The target is a fimbrial chaperone from Gammaproteobacteria.

Target sequence: MYLRTIAANVFLITTCFMSQSNAAIQAQASRVIYDASAKAATLSLKNNADKPYMVQSWLEAGKTTNGDTKVPFVVTPPLVKIEPQKESTLRFIYSGTGLATDRESQFWINIQEIPPKPEEENILQLAVRTKIKLFYRPKQVNVQLEDAIKKVRWSVQGNSLKLENNSPLFITIGDLRLGSQTGPITQMQVDMVAPYESITVLSNLPANTKTIAYTYLNEYGGNIEMPPVQLD

Starting nanobody, numbered sequentially along the chain: QVQLVESGGALVQPGGSLRLSCAASGFTFKTILMSWYRQAPGKEREWVAAILASNGAISYEDSVKGRFTISRDDARNTVYLQMNSLKPEDTAVYYCARAVESRGLLKWYWGQGTQVTVSS

Here is the predicted structure of the unmutated complex.
């Protein structure tokens, strides 16, 4: 009469808790497109914390502002309290003058959280700032992003990988992989190219790199895979 | 020796007005936000109004909007709360507070409070 002993092996599972420093105030989009045919653009902010936060919001000049720090927008509300688990909507309103009409202009949305006063004295708190791209798209620019991406050109110059944008829209590369669509994602030096400009994406392109695979970011911040590029 | 000192609290009749002041001294780090809070007997402390140091942007709690006005005098390092159309519900100890930033970290400083009583 053999009793089968079921040895219950107790596996000690060591859970490594990694503390992640996440913003309490979450923007509900990773970019904003200001369609000039609309009265305003909007961005929703959610307070994921269990305490109310004050939030400061403003626009900052972007790439093609020619060193001009003028920002021809009103941001409302510029300072707001957001209750736990509630949302507030930012509105961005263009003044109507000062920006190019033949191409996109880029600005930064700054979202500065201000943590609530703690109950304890002498507490230091981390104050997170989130930056999100805003693209102003003039009425005269009637080009879809999926068509604009077809007007980019990749090239090699010496040891540098370059991207030329022959479109009126900003193009942001999401993922770049050398030699294989399944290869490791390569860290780019610059991932956004202004309308009708060229950038150096990598300064130390490995020798004998024959192909690249890449994505661009759509208007919702999603990666869209493009056909592989054969480098000359 | 950082100090925040509130003043101007008084007994007033409903519909009356008061102006509170908060004088600051000893601050050597960057002020981000200057605020007023209040605490009624038996209630939690609640936010009333805030003003940003950087650009003067203002926000109010809904129950005081249109009646209270926050302002500042940077030369005197003083923040004000003008309270108009006072109601019995505005009876509280009023506190000023500052959020101050140094090297990416934020710390709150708190005054000792001034009593406002709205009663017939």
């Amino acid at each position: 009469m053999y009793l089968r002993t079921i040895a219950a092996n107790v596996f000690l599972i060591t859970t490594c808790f990694m503390s992640q420093s996440n913003a309490a105030i979450q923007a509900q989009a990773s970019r904003v497109i200001y369609d000039a045919s609309a009265k305003a653009a909007t961005l929703s902010l959610k307070n994921n914390a269990d305490k109310p936060y004050m939030v400061q919001s403003w626009l900052e000049a972007g790439k093609t502002t020619n060193g001009d720090t003028k920002v021809p927008f009103v941001v409302t509300p510029p300072l707001v309290k957001i209750e736990p688990q509630k949302e507030s909507t930012l509105r961005f309103i263009y003044s109507g003058t000062g920006l190019a009409t033949d191409r996109e202009s880029q600005f930064w949305i700054n979202i500065q959280e201000i943590p609530p006063k703690p109950e304890e004295e002498n507490i230091l708190q981390l104050a997170v700032r989130t930056k999100i791209k805003l693209f102003y798209r003039p009425k005269q620019v009637n080009v879809q992003l999926e068509d604009a991406i077809k007007k980019v050109r990749w090239s090699v110059q010496g040891n540098s990988l370059k991207l030329e944008n022959n479109s009126p829209l900003f193009i942001t590369i999401g993922d770049l992989r050398l030699g294989s669509q399944t290869g490791p994602i390569t860290q780019m030096q610059v991932d956004m190219v202004a309308p009708y400009e060229s950038i150096t994406v990598l300064s130390n392109l490995p020798a004998n790199t024959k192909t690249i695979a890449y994505t661009y970011l759509n208007e919702y911040g999603g990666n869209i895979e493009m056909p592989p590029v054969q480098l000359d | 020796q950082v100090q925040l000192v509130e003043s101007g609290g008084a007994l007033v009749q409903p519909g009356g007005s008061l102006r509170l002041s908060c004088a600051a001294s000893g601050f050597t780090f960057k002020t981000i936000l200057m605020s007023w809070y209040r605490q009624a007997p038996g209630k939690e402390r609640e936010w009333v109004a805030a003003i940003l140091a950087s650009n003067g942007a203002i926000s109010y709690e809904d129950s005081v909007k249109g009646r209270f006005t926050i302002s500042r005098d940077d030369a005197r390092n003083t923040v004000y709360l003008q309270m108009n159309s006072l109601k019995p519900e505005d009876t509280a100890v009023y506190y000023c507070a500052r959020a101050v930033e140094s090297r990416g970290l934020l710390k709150w400083y708190w005054g000792q409070g001034t009593q406002v009583t709205v009663s017939s």

All structures here are models, so read every effect on binding as computed, not measured.

In the starting nanobody, Ile32 in CDR1 rests against target Ile114, while Leu106 in CDR3 touches target Ala127 and forms a backbone hydrogen bond with Gln125. How does I32Y/L106M compare?

It ranks far better and becomes the template, the design on which further changes are made. Tyr32 keeps the Ile114 contact, reaches target Gln112 and hydrogen-bonds to Gln56, which loses its bond to binder Ser54. Met106 retains the leucine's contacts and adds target Ile114 and Pro115. Both side chains probably cover this patch more fully, though neither can be credited alone.

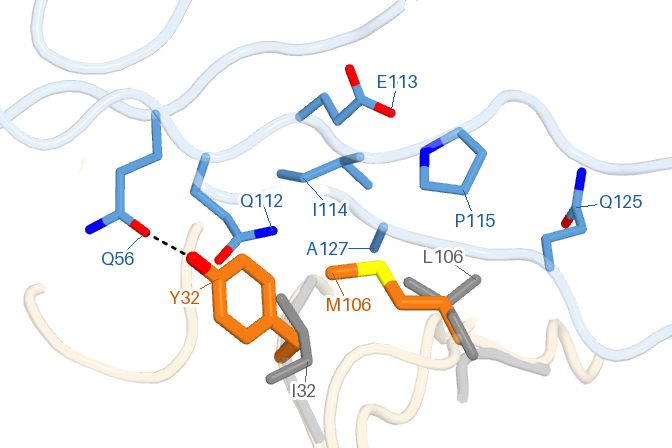
I32Y/L106M near target Gln56, Gln112, Ile114 and Pro115, with old side chains in gray, new ones in orange and target residues in blue. The close-ups each come from a single predicted structure, whose polar contacts are dashed; the discussion ignores those that don't recur across predictions.

Binder Leu105, in CDR3, lies against target Leu126. What happens with its isomer, L105I?

Predicted binding is reduced, and the template stays. Ile105 touches target Leu124 as well as Leu126, and binder Tyr37 and Trp108 gain contacts, but Tyr32 parts from target Gln112 and binder Lys107 from target Asn122. Branching closer to the backbone may shift how the loop sits.

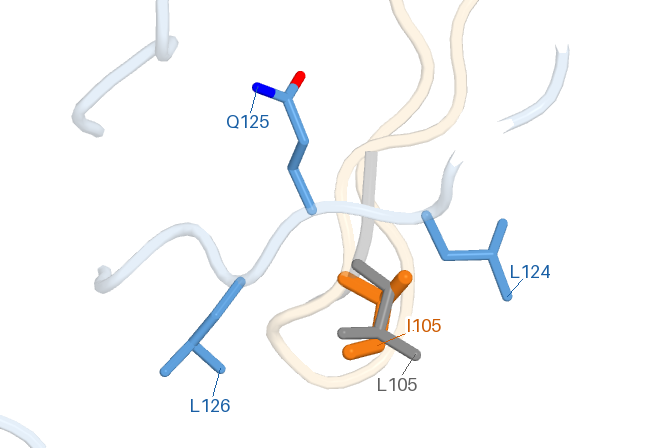
L105I beside target Leu124, Gln125 and Leu126.

What if L105N puts an amide in place of the same leucine next to target Leu126?

This design comes out behind in the prediction, so Leu105 is kept. Asn105 meets target Leu124 and leaves Leu126. A polar group is probably a poor partner for these leucines, and together with the isoleucine result this suggests that both shape and hydrophobicity matter.

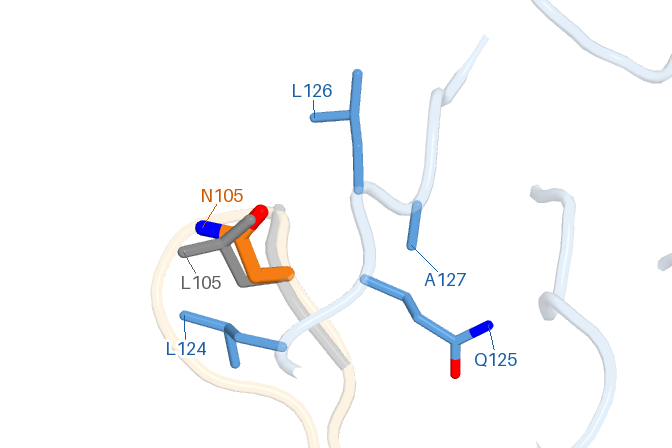
L105N alongside the target stretch from Leu124 to Ala127.

Trp108 in the binder's CDR3 hydrogen-bonds to the backbone of target Pro115 and lies along Pro116, Lys117 and Pro118. Where does W108V rank?

It ranks far worse than the template. The variant cannot be placed reliably on the target, so its contacts are unknown. Valine has neither the indole NH nor the broad ring face that suits prolines, which likely explains the loss.

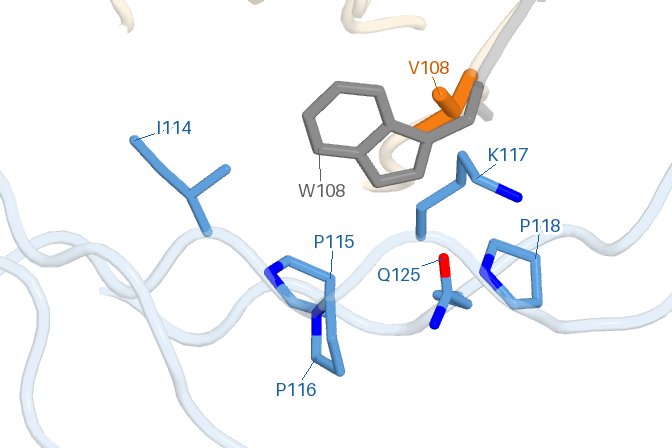
W108V laid onto the template's pose, by target Pro115, Pro116, Lys117 and Pro118.

Binder Ser59, in CDR2, contacts target Leu79. What does removing its side chain with S59G do?

The change is expected to reduce affinity and is dropped. Gly59 only grazes Leu79, although binder Leu33 picks up target Met54. Even a small side chain seems to supply useful packing here, and glycine may also loosen the backbone.

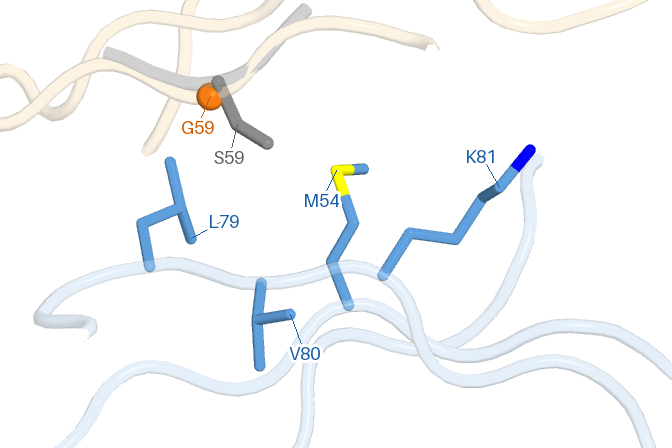
S59G with target Met54, Leu79, Val80 and Lys81.

In the template's CDR1, Tyr32 hydrogen-bonds to target Gln56, and both it and Leu33 touch target Ile114. How does Y32K/L33T fare?

The result is a large predicted loss, and the template is retained. No dependable binding arrangement emerges. A charged lysine and a smaller, more polar threonine probably cover the hydrophobic Ile114 poorly, but their effects cannot be separated.

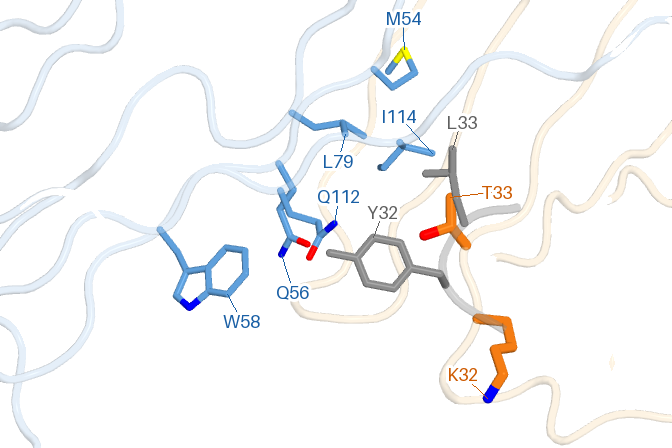
Y32K/L33T superimposed on the template's pose, near target Gln56, Leu79 and Ile114.

Binder Ala57 in CDR2 sits against target Pro78, and Gly104 in CDR3 shares a backbone hydrogen bond with target Ala127. What follows from A57I/G104Y?

The design falls far behind in the prediction, with its position on the target uncertain. Both changes add bulk where the chains approach closely, so either might crowd the interface. The small residues stay.

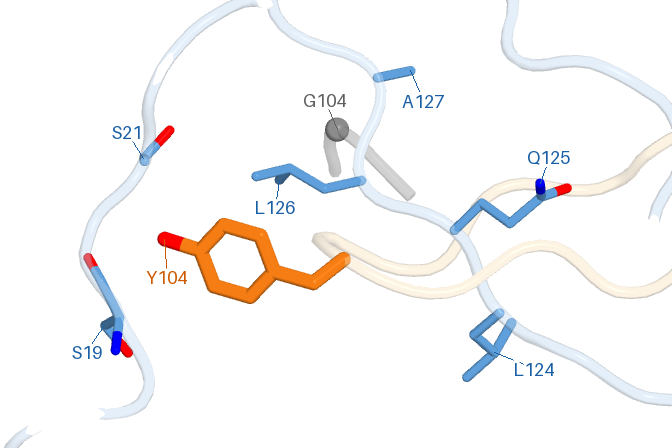
G104Y, from A57I/G104Y, laid onto the template's pose near target Gln125, Leu126 and Ala127.

Binder Met106 nestles among target Ile114, Pro115 and Ala127, its backbone bonded to Gln125. What is the effect of M106Y?

Predicted binding is greatly reduced, and methionine is kept. The modeled complex is too uncertain to read contacts from. A rigid ring with a polar tip may fit poorly in a nonpolar site to which flexible methionine can adapt.

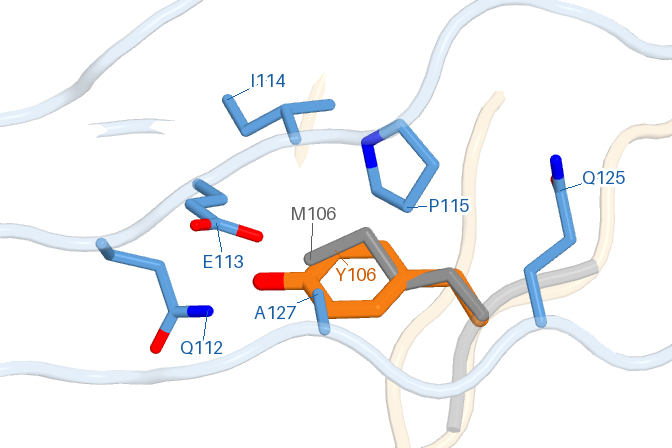
M106Y among target Ile114, Pro115, Gln125 and Ala127.

Glu101 in the binder's CDR3 has no consistent contact with the target. Does E101L make a difference?

It brings a predicted gain, and this design becomes the template, carrying I32Y/E101L/L106M. Leu101 now leans on target Gln112. Binder Tyr37 and Ala50 gain packing against target Lys117 and Met54, respectively, while binder Tyr32 loses Gln112 and Leu33 loses target Ile114. The benefit may come from the new packing, from removing a charge at the edge of the interface, or both.

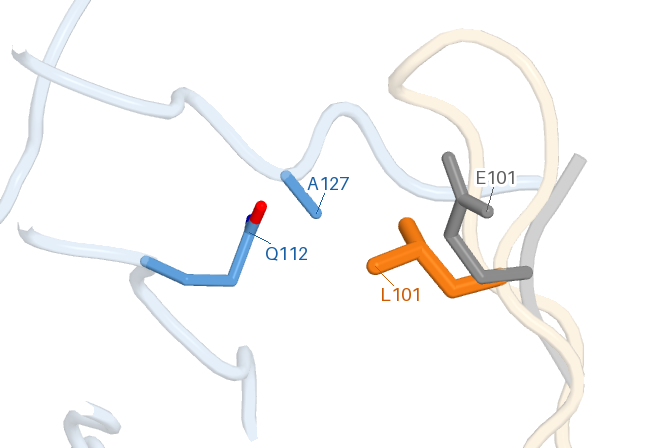
E101L near target Gln112 and Ala127.

Binder Tyr32 still bonds to target Gln56 and touches Ile114, while Leu52 in CDR2 lies across target Gln56 and Leu79. Where does Y32R/L52N land?

It ranks far worse and is set aside, with no trustworthy placement on the target. Arginine and asparagine can both form hydrogen bonds, but probably cannot replace the nonpolar surface that met Ile114 and Leu79. Either change could be responsible.

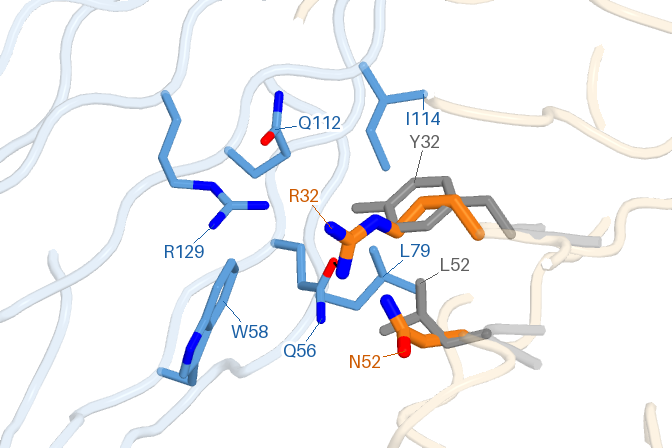
Y32R/L52N with target Gln56, Leu79, Ile114 and Arg129.

How does M106F compare with the template, whose methionine contacts target Ile114, Pro115 and Ala127?

It ranks worse, so Met106 remains. Phe106 keeps those partners and the backbone bond to target Gln125. Elsewhere, binder Ala97 reaches target Lys117, but Leu101 loses target Gln112 and Trp108 loses target Pro116. The ring may nudge the rest of CDR3 out of place. Tyrosine's larger loss, though on the earlier template, suggests that a hydroxyl adds to the trouble.

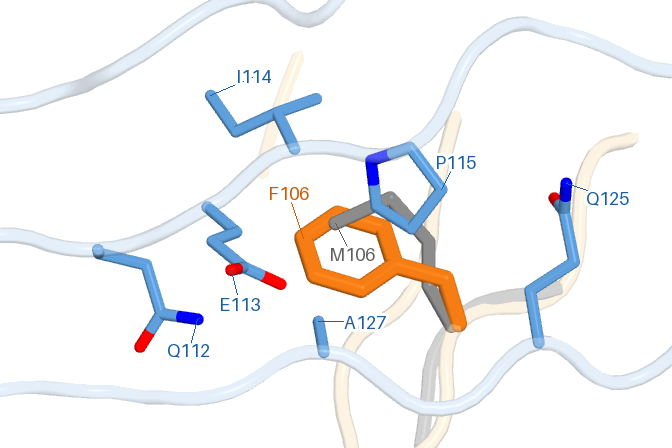
M106F near target Gln112, Ile114, Pro115 and Ala127.

Binder Leu52 touches target Gln56 and Leu79, and binder Leu105 touches target Leu126. What comes of L52F/L105N?

The pair is expected to reduce affinity sharply and is not kept. How it would sit on the target is unresolved. L105N alone caused a milder loss on the earlier template, so the bulkier Phe52 may add a penalty of its own.

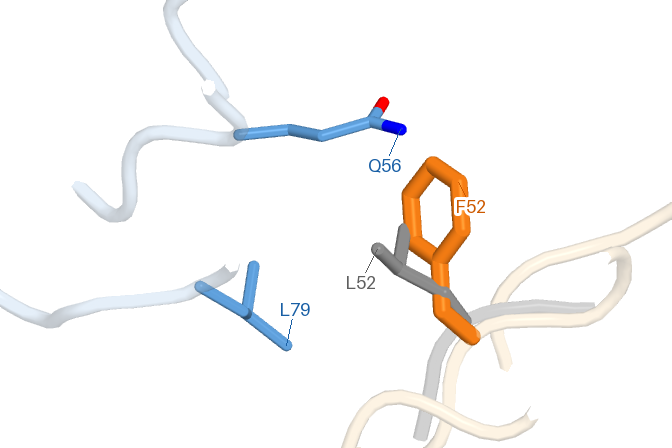
L52F, from L52F/L105N, overlaid on the template's pose beside target Gln56 and Leu79.

Binder Tyr32 and Met106 both contact target Ile114, the former also bonding to Gln56 and the latter reaching Pro115 and Ala127. How does Y32M/M106S do?

It comes out far behind in the prediction, and the template holds. Met32 touches target Gln112 and Ile114 but lacks the Gln56 bond, while Ser106 keeps only the backbone bond to target Gln125. Binder Leu33 gains packing, but Tyr37 and Ala50 lose theirs, and the salt bridge from binder Glu61 to target Lys81 disappears. Backbone pairing apparently cannot make up for the lost side-chain interactions, though each change's share is unknown.

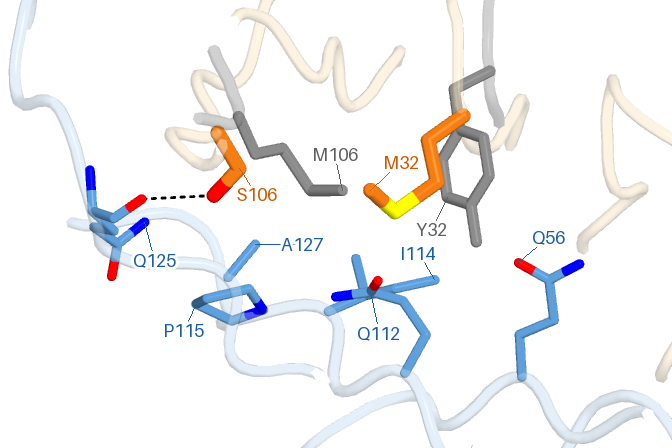
Y32M/M106S with target Gln56, Gln112, Ile114, Pro115 and Gln125.

Ala50 in the binder's CDR2 meets target Met54, and binder Gly104 pairs with the backbone of target Ala127. What does A50F/G104Y give?

It gives a large predicted loss and no reliable model of the complex. Either ring could be too large for its site. Both designs containing G104Y rank far worse, which casts suspicion on that change, but it is never tested alone.

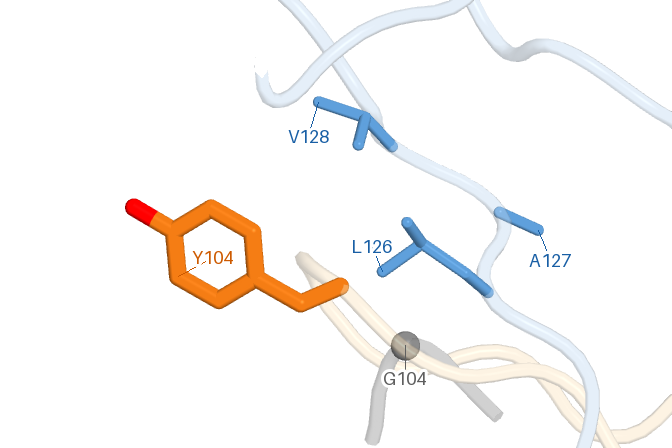
G104Y, from A50F/G104Y, beside target Leu126, Ala127 and Val128.

The best design overall is I32Y/E101L/L106M. It ranks far better than the start, and its interface is predicted with moderate confidence.

Its sequence is: QVQLVESGGALVQPGGSLRLSCAASGFTFKTYLMSWYRQAPGKEREWVAAILASNGAISYEDSVKGRFTISRDDARNTVYLQMNSLKPEDTAVYYCARAVLSRGLMKWYWGQGTQVTVSS

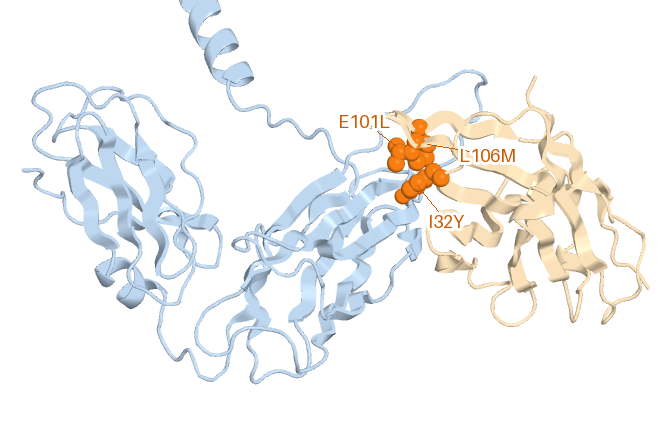
The whole final complex, with the target in pale blue, the binder in pale orange and the I32Y/E101L/L106M side chains as orange spheres.

Against this target, the predictions favor a CDR3 that pairs its backbone with target Gln125 and Ala127 and fits nonpolar side chains around them. On the binder, that means leucine at 101, probably glycine at 104, leucine at 105 against target Leu126, flexible methionine at 106 against target Ile114 and Pro115, and tryptophan at 108 along the proline-rich loop.

On the target's strands, they favor binder Tyr32, which combines packing with a hydrogen bond to target Gln56, along with leucine at 52 and small side chains at 50, 57 and 59. Untested framework residues complete the modeled interface: binder Trp47 and Glu61 meet target Lys81, and binder Tyr37 and Trp110 meet target Lys117.

The predictions disfavor isoleucine or asparagine at binder position 105, phenylalanine or tyrosine at 106, valine at 108 and glycine at 59. With less certainty, because the evidence comes from paired changes, they also argue against positive charge or methionine at 32, small polar residues at 33, 52 or 106, and added bulk at 50, 52, 57 or 104.